Editing a minibinder against TsaE

The target is the tRNA threonylcarbamoyladenosine biosynthesis protein TsaE from the Parcubacteria group.

Target sequence: MKKIVVKTSKNIKDTKKIARFFVSKILKNKNKKALVVGLSGELGTGKTVFVRAVGGLLGIKRNINSPTFVIIKKYPMKNKYKYFFHLDAYRLKNEHELLQLGWREIVENKEHLVFIEWPENVVKIIPRNSHSIRISYSKKRYRTFKIQHNRRA

Starting binder sequence: MIEWITPDELIEILKEVLEEDADIEIFLDDKNELEIEFNGKEYKIKPSDLKEDSDEETPFKTNDGEVYFLKKGDVKAKIAIDKDGDVEITISQ

Predicted structure:
């Protein structure tokens, strides 16, 4: 069964509401491996803003900044997910570069929550049961979040 | 150019969003009309038209607003409009 949820955000308050919805969903999720979330959308659509909102709800007090230059940032947490990984594949040329950074070890651990920006640059190694969030931006200053989860694909 | 659509035409758009992983933008405008942007085209539908075409699934009011259900074949859609005018669509097959 295929399911998509579409939500519109008119401002940062709405984006935080969408983050709350998503966090409640993933905290209830039962998984044998890392929970992986691919964030796609053009530059300036608010991918990192959304990650910050999620991180705040999960108790991460450090400022969450885009890891574009360092590729991967790891944040300890005190919930069912012991570590939050924030990845940005914008500068990666292919999947091999991410594999060399320890991607397999990251995604095999059920205590890991992984948010990866620009997942289309490494599509071949994104787990088949991952969550996808696409953020699009209209001329009317609104953002649309398209959220889906493929299970047992 | 904005084109007015029926509930049947809306569910066809939502089916393409689900099946083709297409992008869609939808919001409630200042006239309480649903405005949709899909494939570079703009569409409109009145929420009252959703009530008239949902004889099989009765719209109902929640604490947060109104919910409408659309169905065509195996495709189902739930459209929720809360009291603040925020729109959420759930599309499934």
């Amino acid at each position: 069964m295929k399911k998509i949820v579409v939500k519109t955000s008119k401002n940062i308050k709405d984006t935080k509401k969408i983050a709350r919805f998503f966090v409640s969903k993933i905290l209830k999720n039962k998984n044998k491996k890392a929970l992986v979330v691919g964030l796609s959308g053009e530059l300036g659509t608010g991918k990192t803003v959304f990650v910050r909102a999620v991180g705040g709800l999960l108790g991460i007090k450090r400022n969450i900044n885009s890891p574009t230059f360092v590729i991967i940032k790891k944040y300890p947490m005190k919930n069912k997910y012991k570590y939050f990984f924030h990845l940005d594949a914008y500068r990666l040329k292919n999947e091999h570069e991410l594999l060399q950074l320890g991607w397999r070890e990251i995604v095999e651990n059920k205590e890991h929550l992984v948010f990866i920006e620009w997942p289309e640059n490494v599509v071949k190694i994104i787990p088949r049961n991952s969550h996808s969030i696409r953020i699009s931006y209209s001329k009317k200053r609104y953002r649309t979040f398209k959220i889906q989860h493929n299970r047992r694909a | 150019m904005i084109e007015w659509i029926t509930p049947d035409e809306l569910i066809e758009i939502l089916k393409e969003v689900l099946e083709e992983d297409a992008d869609i933008e939808i919001f409630l405008d200042d006239k309480n009309e649903l405005e949709i942007e899909f494939n570079g085209k703009e569409y409109k539908i009145k929420p009252s038209d959703l009530k008239e075409d949902s004889d099989e699934e009765t719209p109902f009011k929640t604490n947060d607003g109104e919910v409408y259900f659309l169905k065509k074949g195996d495709v189902k859609a739930k459209i929720a409009i809360d009291k603040d005018g925020d729109v959420e669509i759930t599309i499934s097959q």

All structures and binding outcomes here are predictions, with no experimental measurement behind them.

1. Problem: Is the binder variant E19L+D23G+F27Y a predicted gain or loss against the starting design? Solution: Seemingly neither. In a binder loop, G23 gives up the salt bridges to target R134 and K146. Helix position 19 still only grazes target K2, and Y27 in strand 1 rests on target K140 and Y142 as phenylalanine did. New backbone hydrogen bonds from binder V17 and E20 to target K146 may offset the losses. The starting design remains the running best.

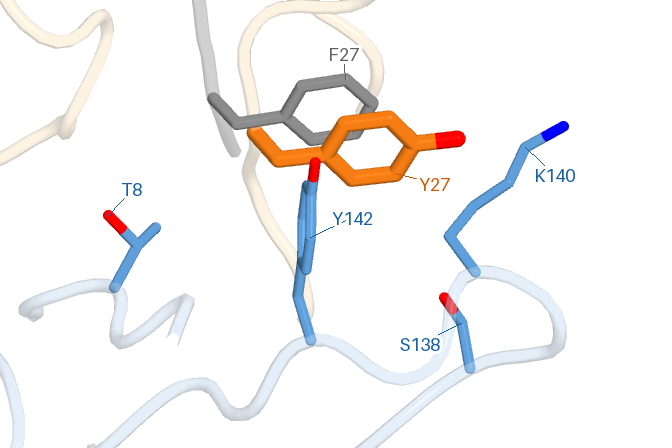
F27Y near target T8, S138, K140 and Y142, with the old side chain gray, the new one orange and target residues blue. The close-ups each come from a single predicted structure, whose polar contacts are dashed; the description keeps to bonds found in a majority of the models.

2. Problem: Does F60D+S92Y improve the modelled fit to the target? Solution: Yes, predicted binding improves. Loop position 60 makes no lasting target contact before or after. In strand 6, Y92 lies against target K3 as serine did, and its ring may cover more of the lysine's hydrocarbon stem. Neither edit is tested alone, and both enter the running best.

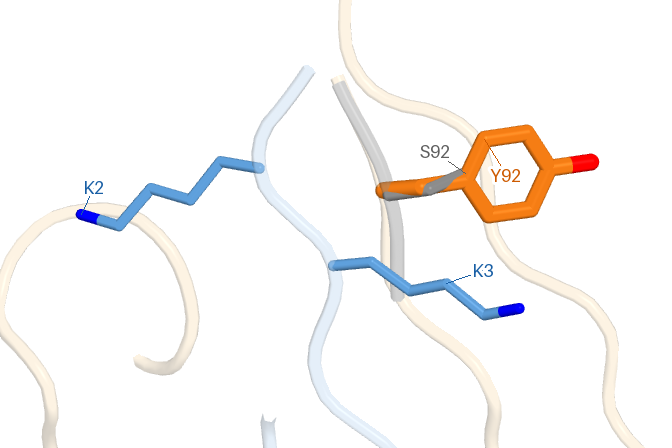
S92Y beside target K2 and K3.

3. Problem: Is D21K+I26K predicted to harm or help the complex? Solution: It is very harmful, and no reliable binding arrangement emerges. Binder loop residue D21 had formed salt bridges with target R134 and K146, while the I26 backbone hydrogen-bonded to target T8. Adding lysines against this positive surface plausibly brings repulsion. The edits are dropped.

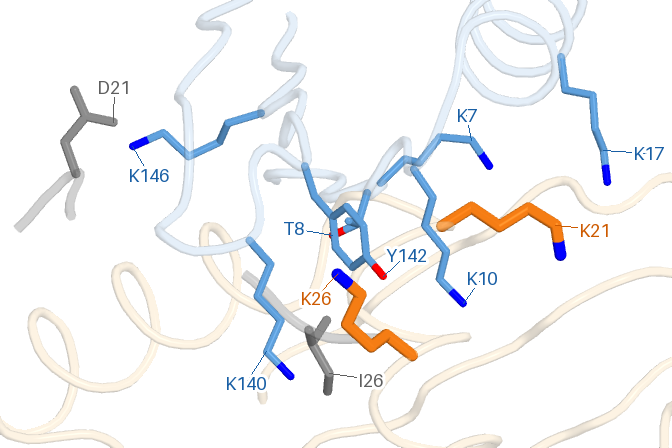
D21K+I26K laid onto the earlier design's pose, near target K7, T8, K10, K17, K140, Y142 and K146.

4. Problem: How does E35M+E42L+Y92F fare in prediction against the running best? Solution: Far worse. Binder E35 and E42, in strands 2 and 3, lose their salt bridges to target K140 and K139, and their nonpolar replacements find no stable contact. Binder F27 and L28 also let go of target K10. Since F92 still meets target K3, the lost charge pairs are the likelier cause. Nothing is kept.

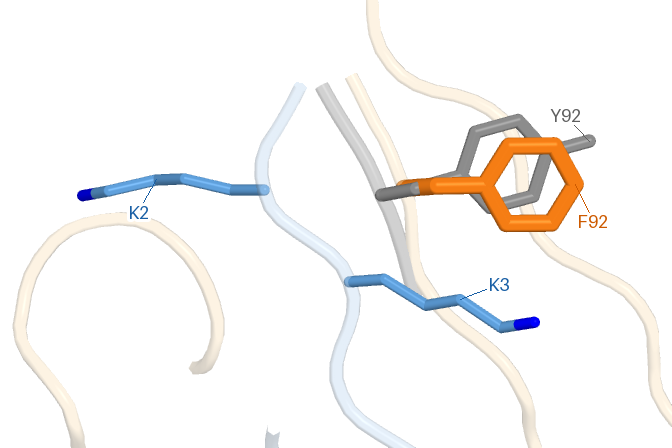
Y92F beside target K2 and K3.

5. Problem: Would D21E make predicted binding worse or better? Solution: Worse. The glutamate keeps a backbone hydrogen bond to target K146, but forms its salt bridge with target K2 instead of R134 and K146. Charge is unchanged in this lone edit, so aspartate's shorter reach seems to matter. D21 stays.

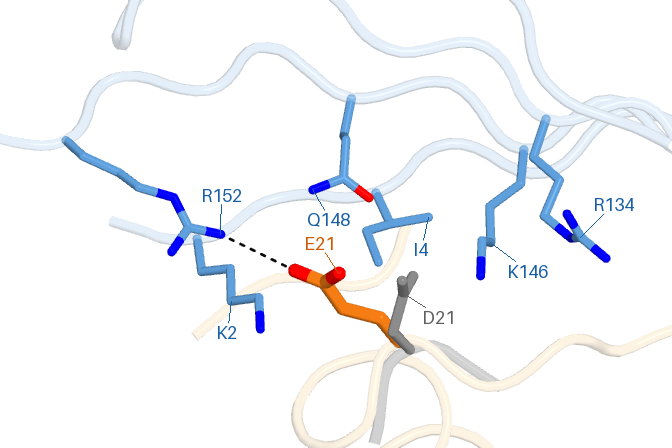
D21E among target K2, I4, R134, K146, Q148 and R152.

6. Problem: Does D21W+E88Y give the target a stronger predicted partner? Solution: No, a weaker one. Binder W21 spreads over target I4, S132, R134, K146 and Q148, but cannot form salt bridges. In strand 6, Y88 still touches target K7 while losing the charge pair with it and the contact with target V5. The added ring surface apparently fails to compensate, and the running best stands.

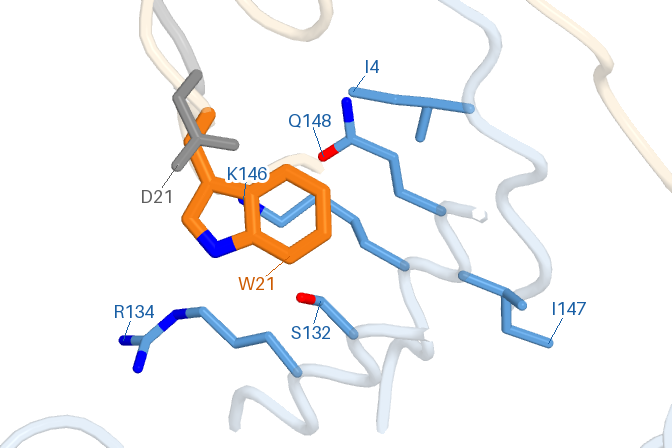
D21W among target I4, S132, R134, K146, I147 and Q148.

7. Problem: Is A22F+I24T+L28Y a predicted gain or loss? Solution: Seemingly a large loss, with no dependable placement on the target. Binder A22 and L28 had made backbone hydrogen bonds to target K146 and K10, and loop residue I24 had leaned on target V6. Threonine may weaken that nonpolar contact, or the rings may crowd the backbone. All are discarded.

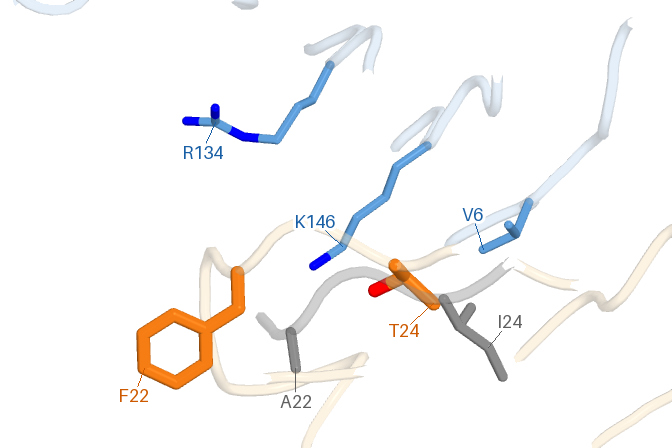
I24T and A22F near target V6, R134 and K146.

8. Problem: Does E35L+Q93R improve the modelled fit? Solution: No, predicted binding worsens. Binder L35 loses the salt bridge to target K140, whereas R93, at the end of strand 6, keeps its backbone pairing with target K2. The lost acid echoes design 4, although an extra positive charge near the target's lysines could also hurt. Neither edit is kept.

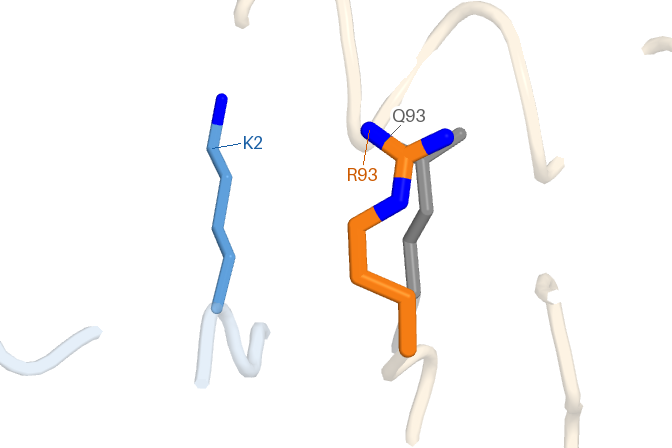
Q93R beside target K2.

9. Problem: Is D21Y+F27Y predicted to be harmful or helpful? Solution: Very harmful. Binder Y21 trades its salt bridges for packing against target I4, K146 and Q148. Y27 retains target K140 and Y142 but loses K10. Because F27Y also appeared in the neutral design 1, suspicion falls mainly on D21Y. The running best is unchanged.

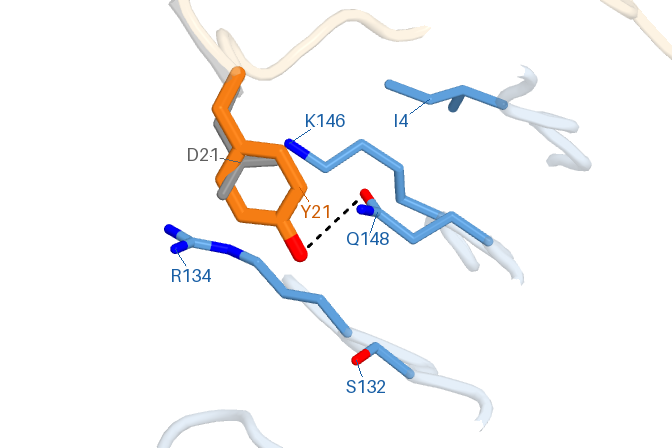
D21Y among target I4, S132, R134, K146 and Q148.

10. Problem: How does F27H fare in prediction against the running best? Solution: It fares better and is carried forward. Histidine offers a smaller, polar ring that still sits against target K140 and Y142, which may suit this partly charged site. The contacts do not explain the gain, however: in this model, position 27 loses target K10 and binder D21 loses target R134.

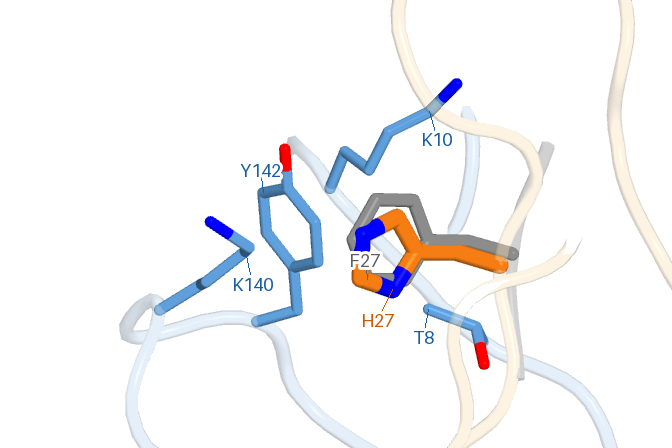
F27H near target T8, K10, K140 and Y142.

11. Problem: Would A22L+D86F+I89V make predicted binding worse or better? Solution: Better. In strand 6, binder D86 had paired with target K17 but sat close to the like-charged target D14. F86 removes that repulsion and nestles against target K7, D14, K17 and I18. Binder L22 and V89 preserve the backbone hydrogen bonds to target K146 and V6, respectively. D86F is the most plausible contributor, though it is not isolated. All three join the running best.

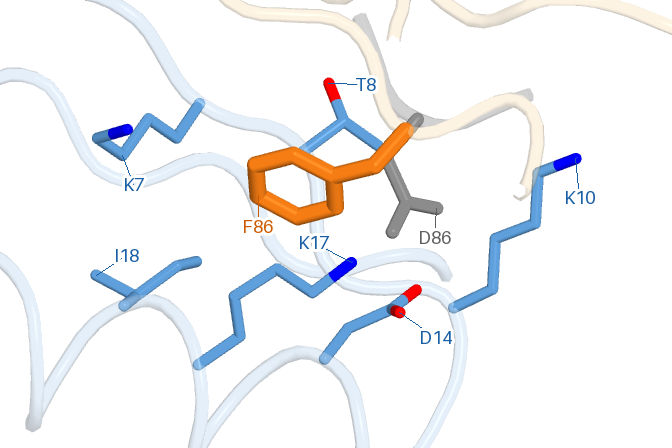
D86F among target K7, T8, K10, D14, K17 and I18.

12. Problem: Does H27A+D82N give the target a stronger predicted partner? Solution: No, a much weaker one. In the running best, binder H27 touches target K10, K140 and Y142, but alanine reaches only Y142. In strand 5, N82 loses the salt bridge to target K17, and binder F86 also slips off that lysine. Either the missing ring or the missing charge could be responsible. Both edits are dropped.

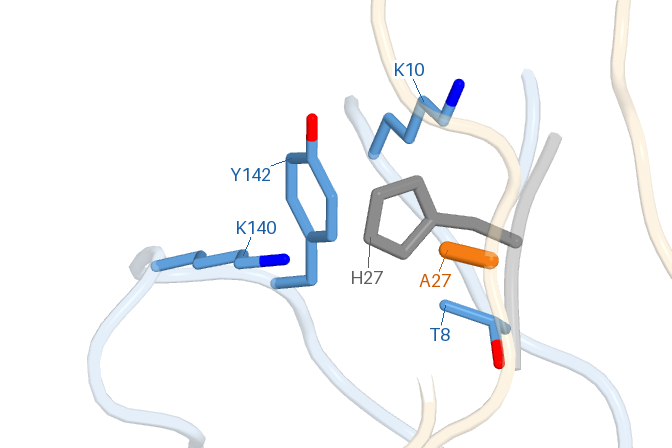
H27A near target T8, K10, K140 and Y142.

13. Problem: Is L18F+D21K+E37A a predicted gain or loss? Solution: Seemingly a loss. In the binder's helix, F18 still contacts target K2 and I4 but loses the backbone hydrogen bond to K2. Binder K21 forfeits the salt bridges to target R134 and K146, and A37 in strand 2 no longer reaches target S138 or K139. Removing acids from a lysine-rich interface probably contributes. None is retained.

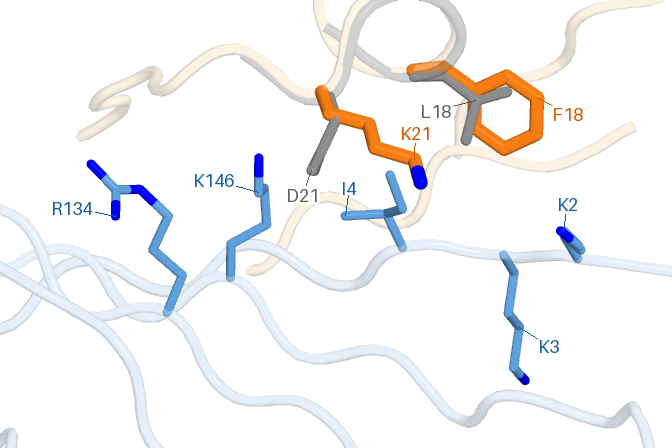
L18F and D21K near target K2, K3, I4, R134 and K146.

14. Problem: Does H27D+V89Y improve the modelled fit? Solution: No, predicted binding worsens greatly, and the binder shifts on the target. Binder D27 touches only target K140, leaving K10 and Y142. Y89 keeps its backbone pairing with target V6 and now presses on that residue, while binder I24 loses it. Tyrosine's bulk may displace the binder, or position 27 may need a ring more than a charge. The running best stands.

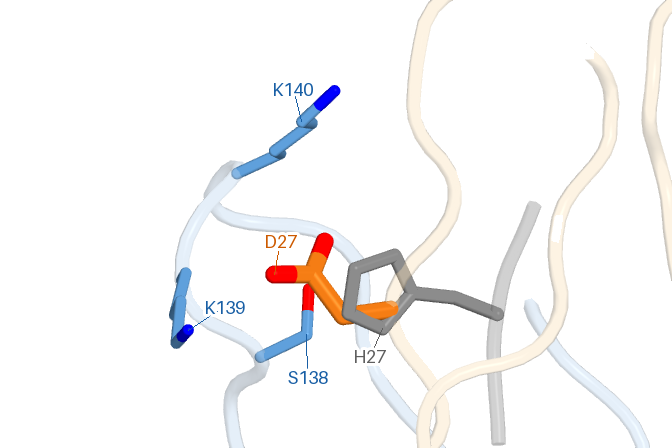
H27D near target S138, K139 and K140, with the old binder laid onto the new pose.

15. Problem: Is V87K+E88Y+I91L predicted to harm or help the complex? Solution: It is very harmful, leaving no trustworthy model of the bound state. All three edits lie in strand 6. Binder V87 had only brushed the target, E88 had formed a salt bridge with target K7, and I91 had paired with the backbone of target I4. A more positive strand, with fewer of the β-branched residues that favor sheets, may pair poorly. The edits are dropped.

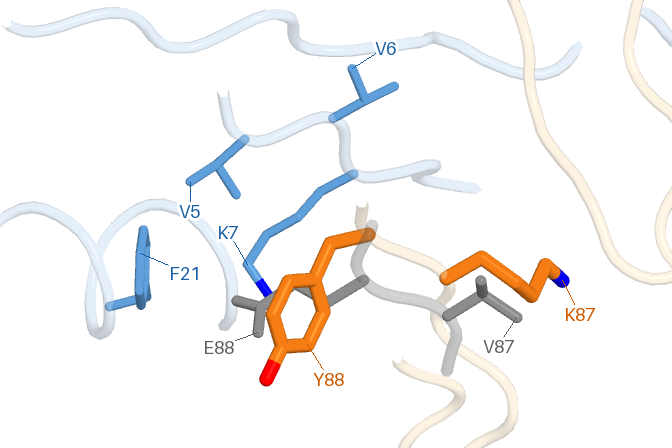
E88Y and V87K near target V5, V6, K7 and F21.

16. Problem: How does E57K+E88S+T90K fare in prediction against the running best? Solution: It fares better. Binder S88 replaces the salt bridge to target K7 with a hydrogen bond, so that charge pair appears dispensable. K90 lies along target K3 and V5, where threonine touched only K3, perhaps using its long hydrocarbon stem. Loop position 57 stays clear of the target. Credit cannot be divided, and all three are carried forward.

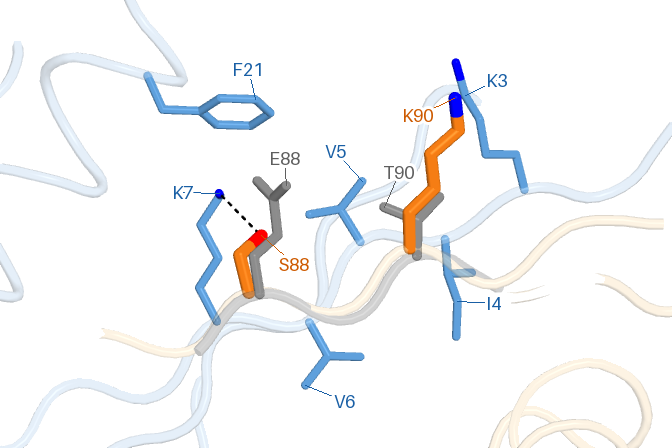
E88S and T90K near target K3, I4, V5, V6, K7 and F21.

17. Problem: Would D21Q+L28D+V89F make predicted binding worse or better? Solution: Far worse, with no convincing bound arrangement. Glutamine removes the charge that paired binder position 21 with target R134 and K146. The other edits alter residues whose backbones had bonded to target K10 and V6, and a ring at 89 recalls design 14. The cause cannot be singled out, and nothing is kept.

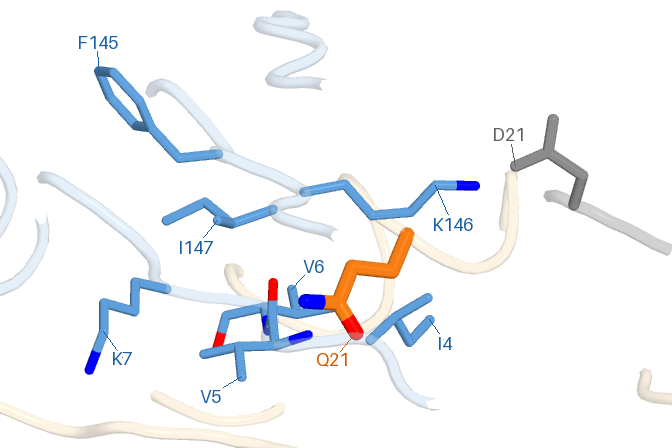
D21Q laid onto the earlier design's pose, near target I4, V5, V6, K7, F145, K146 and I147.

The best overall is design 16, predicted to bind far better than the start. It carries A22L+F27H+E57K+F60D+D86F+E88S+I89V+T90K+Y92, the last from the S92Y edit.

Final binder sequence: MIEWITPDELIEILKEVLEEDLDIEIHLDDKNELEIEFNGKEYKIKPSDLKEDSDEKTPDKTNDGEVYFLKKGDVKAKIAIDKDGFVSVKIYQ

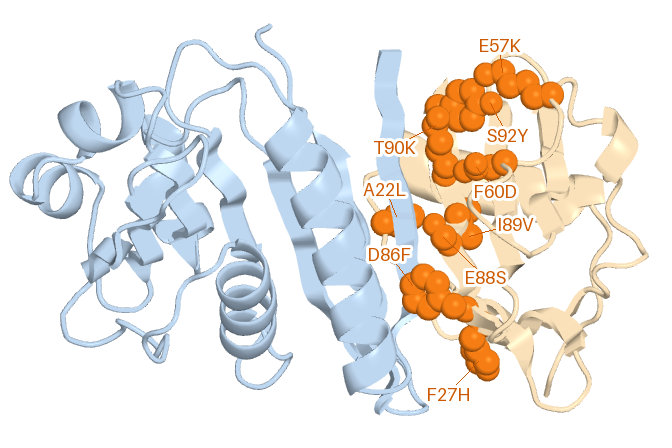
The final complex, with the target pale blue, the binder pale orange and side chains that differ from the start as orange spheres.

The predictions favor a binder that pairs backbone to backbone with the target's first strand, through binder positions 89, 91 and 93. Nonpolar L18 and I24 pack against that strand, while S88, K90 and Y92 meet target K7, V5 and K3. Around this pairing, they favor acids facing the target's positive residues: D21 at target R134 and K146, E35 at target K140, and D82 at target K17. They also favor histidine at binder position 27, against target K140 and Y142, and phenylalanine at 86, beside target D14 and I18.

The predictions argue against replacing binder D21, even with glutamate. With less certainty, since these edits came in groups, they also disfavor nonpolar residues at binder position 35, alanine or aspartate at 27, tyrosine at 88, aromatic bulk at 89, and an acid next to target D14.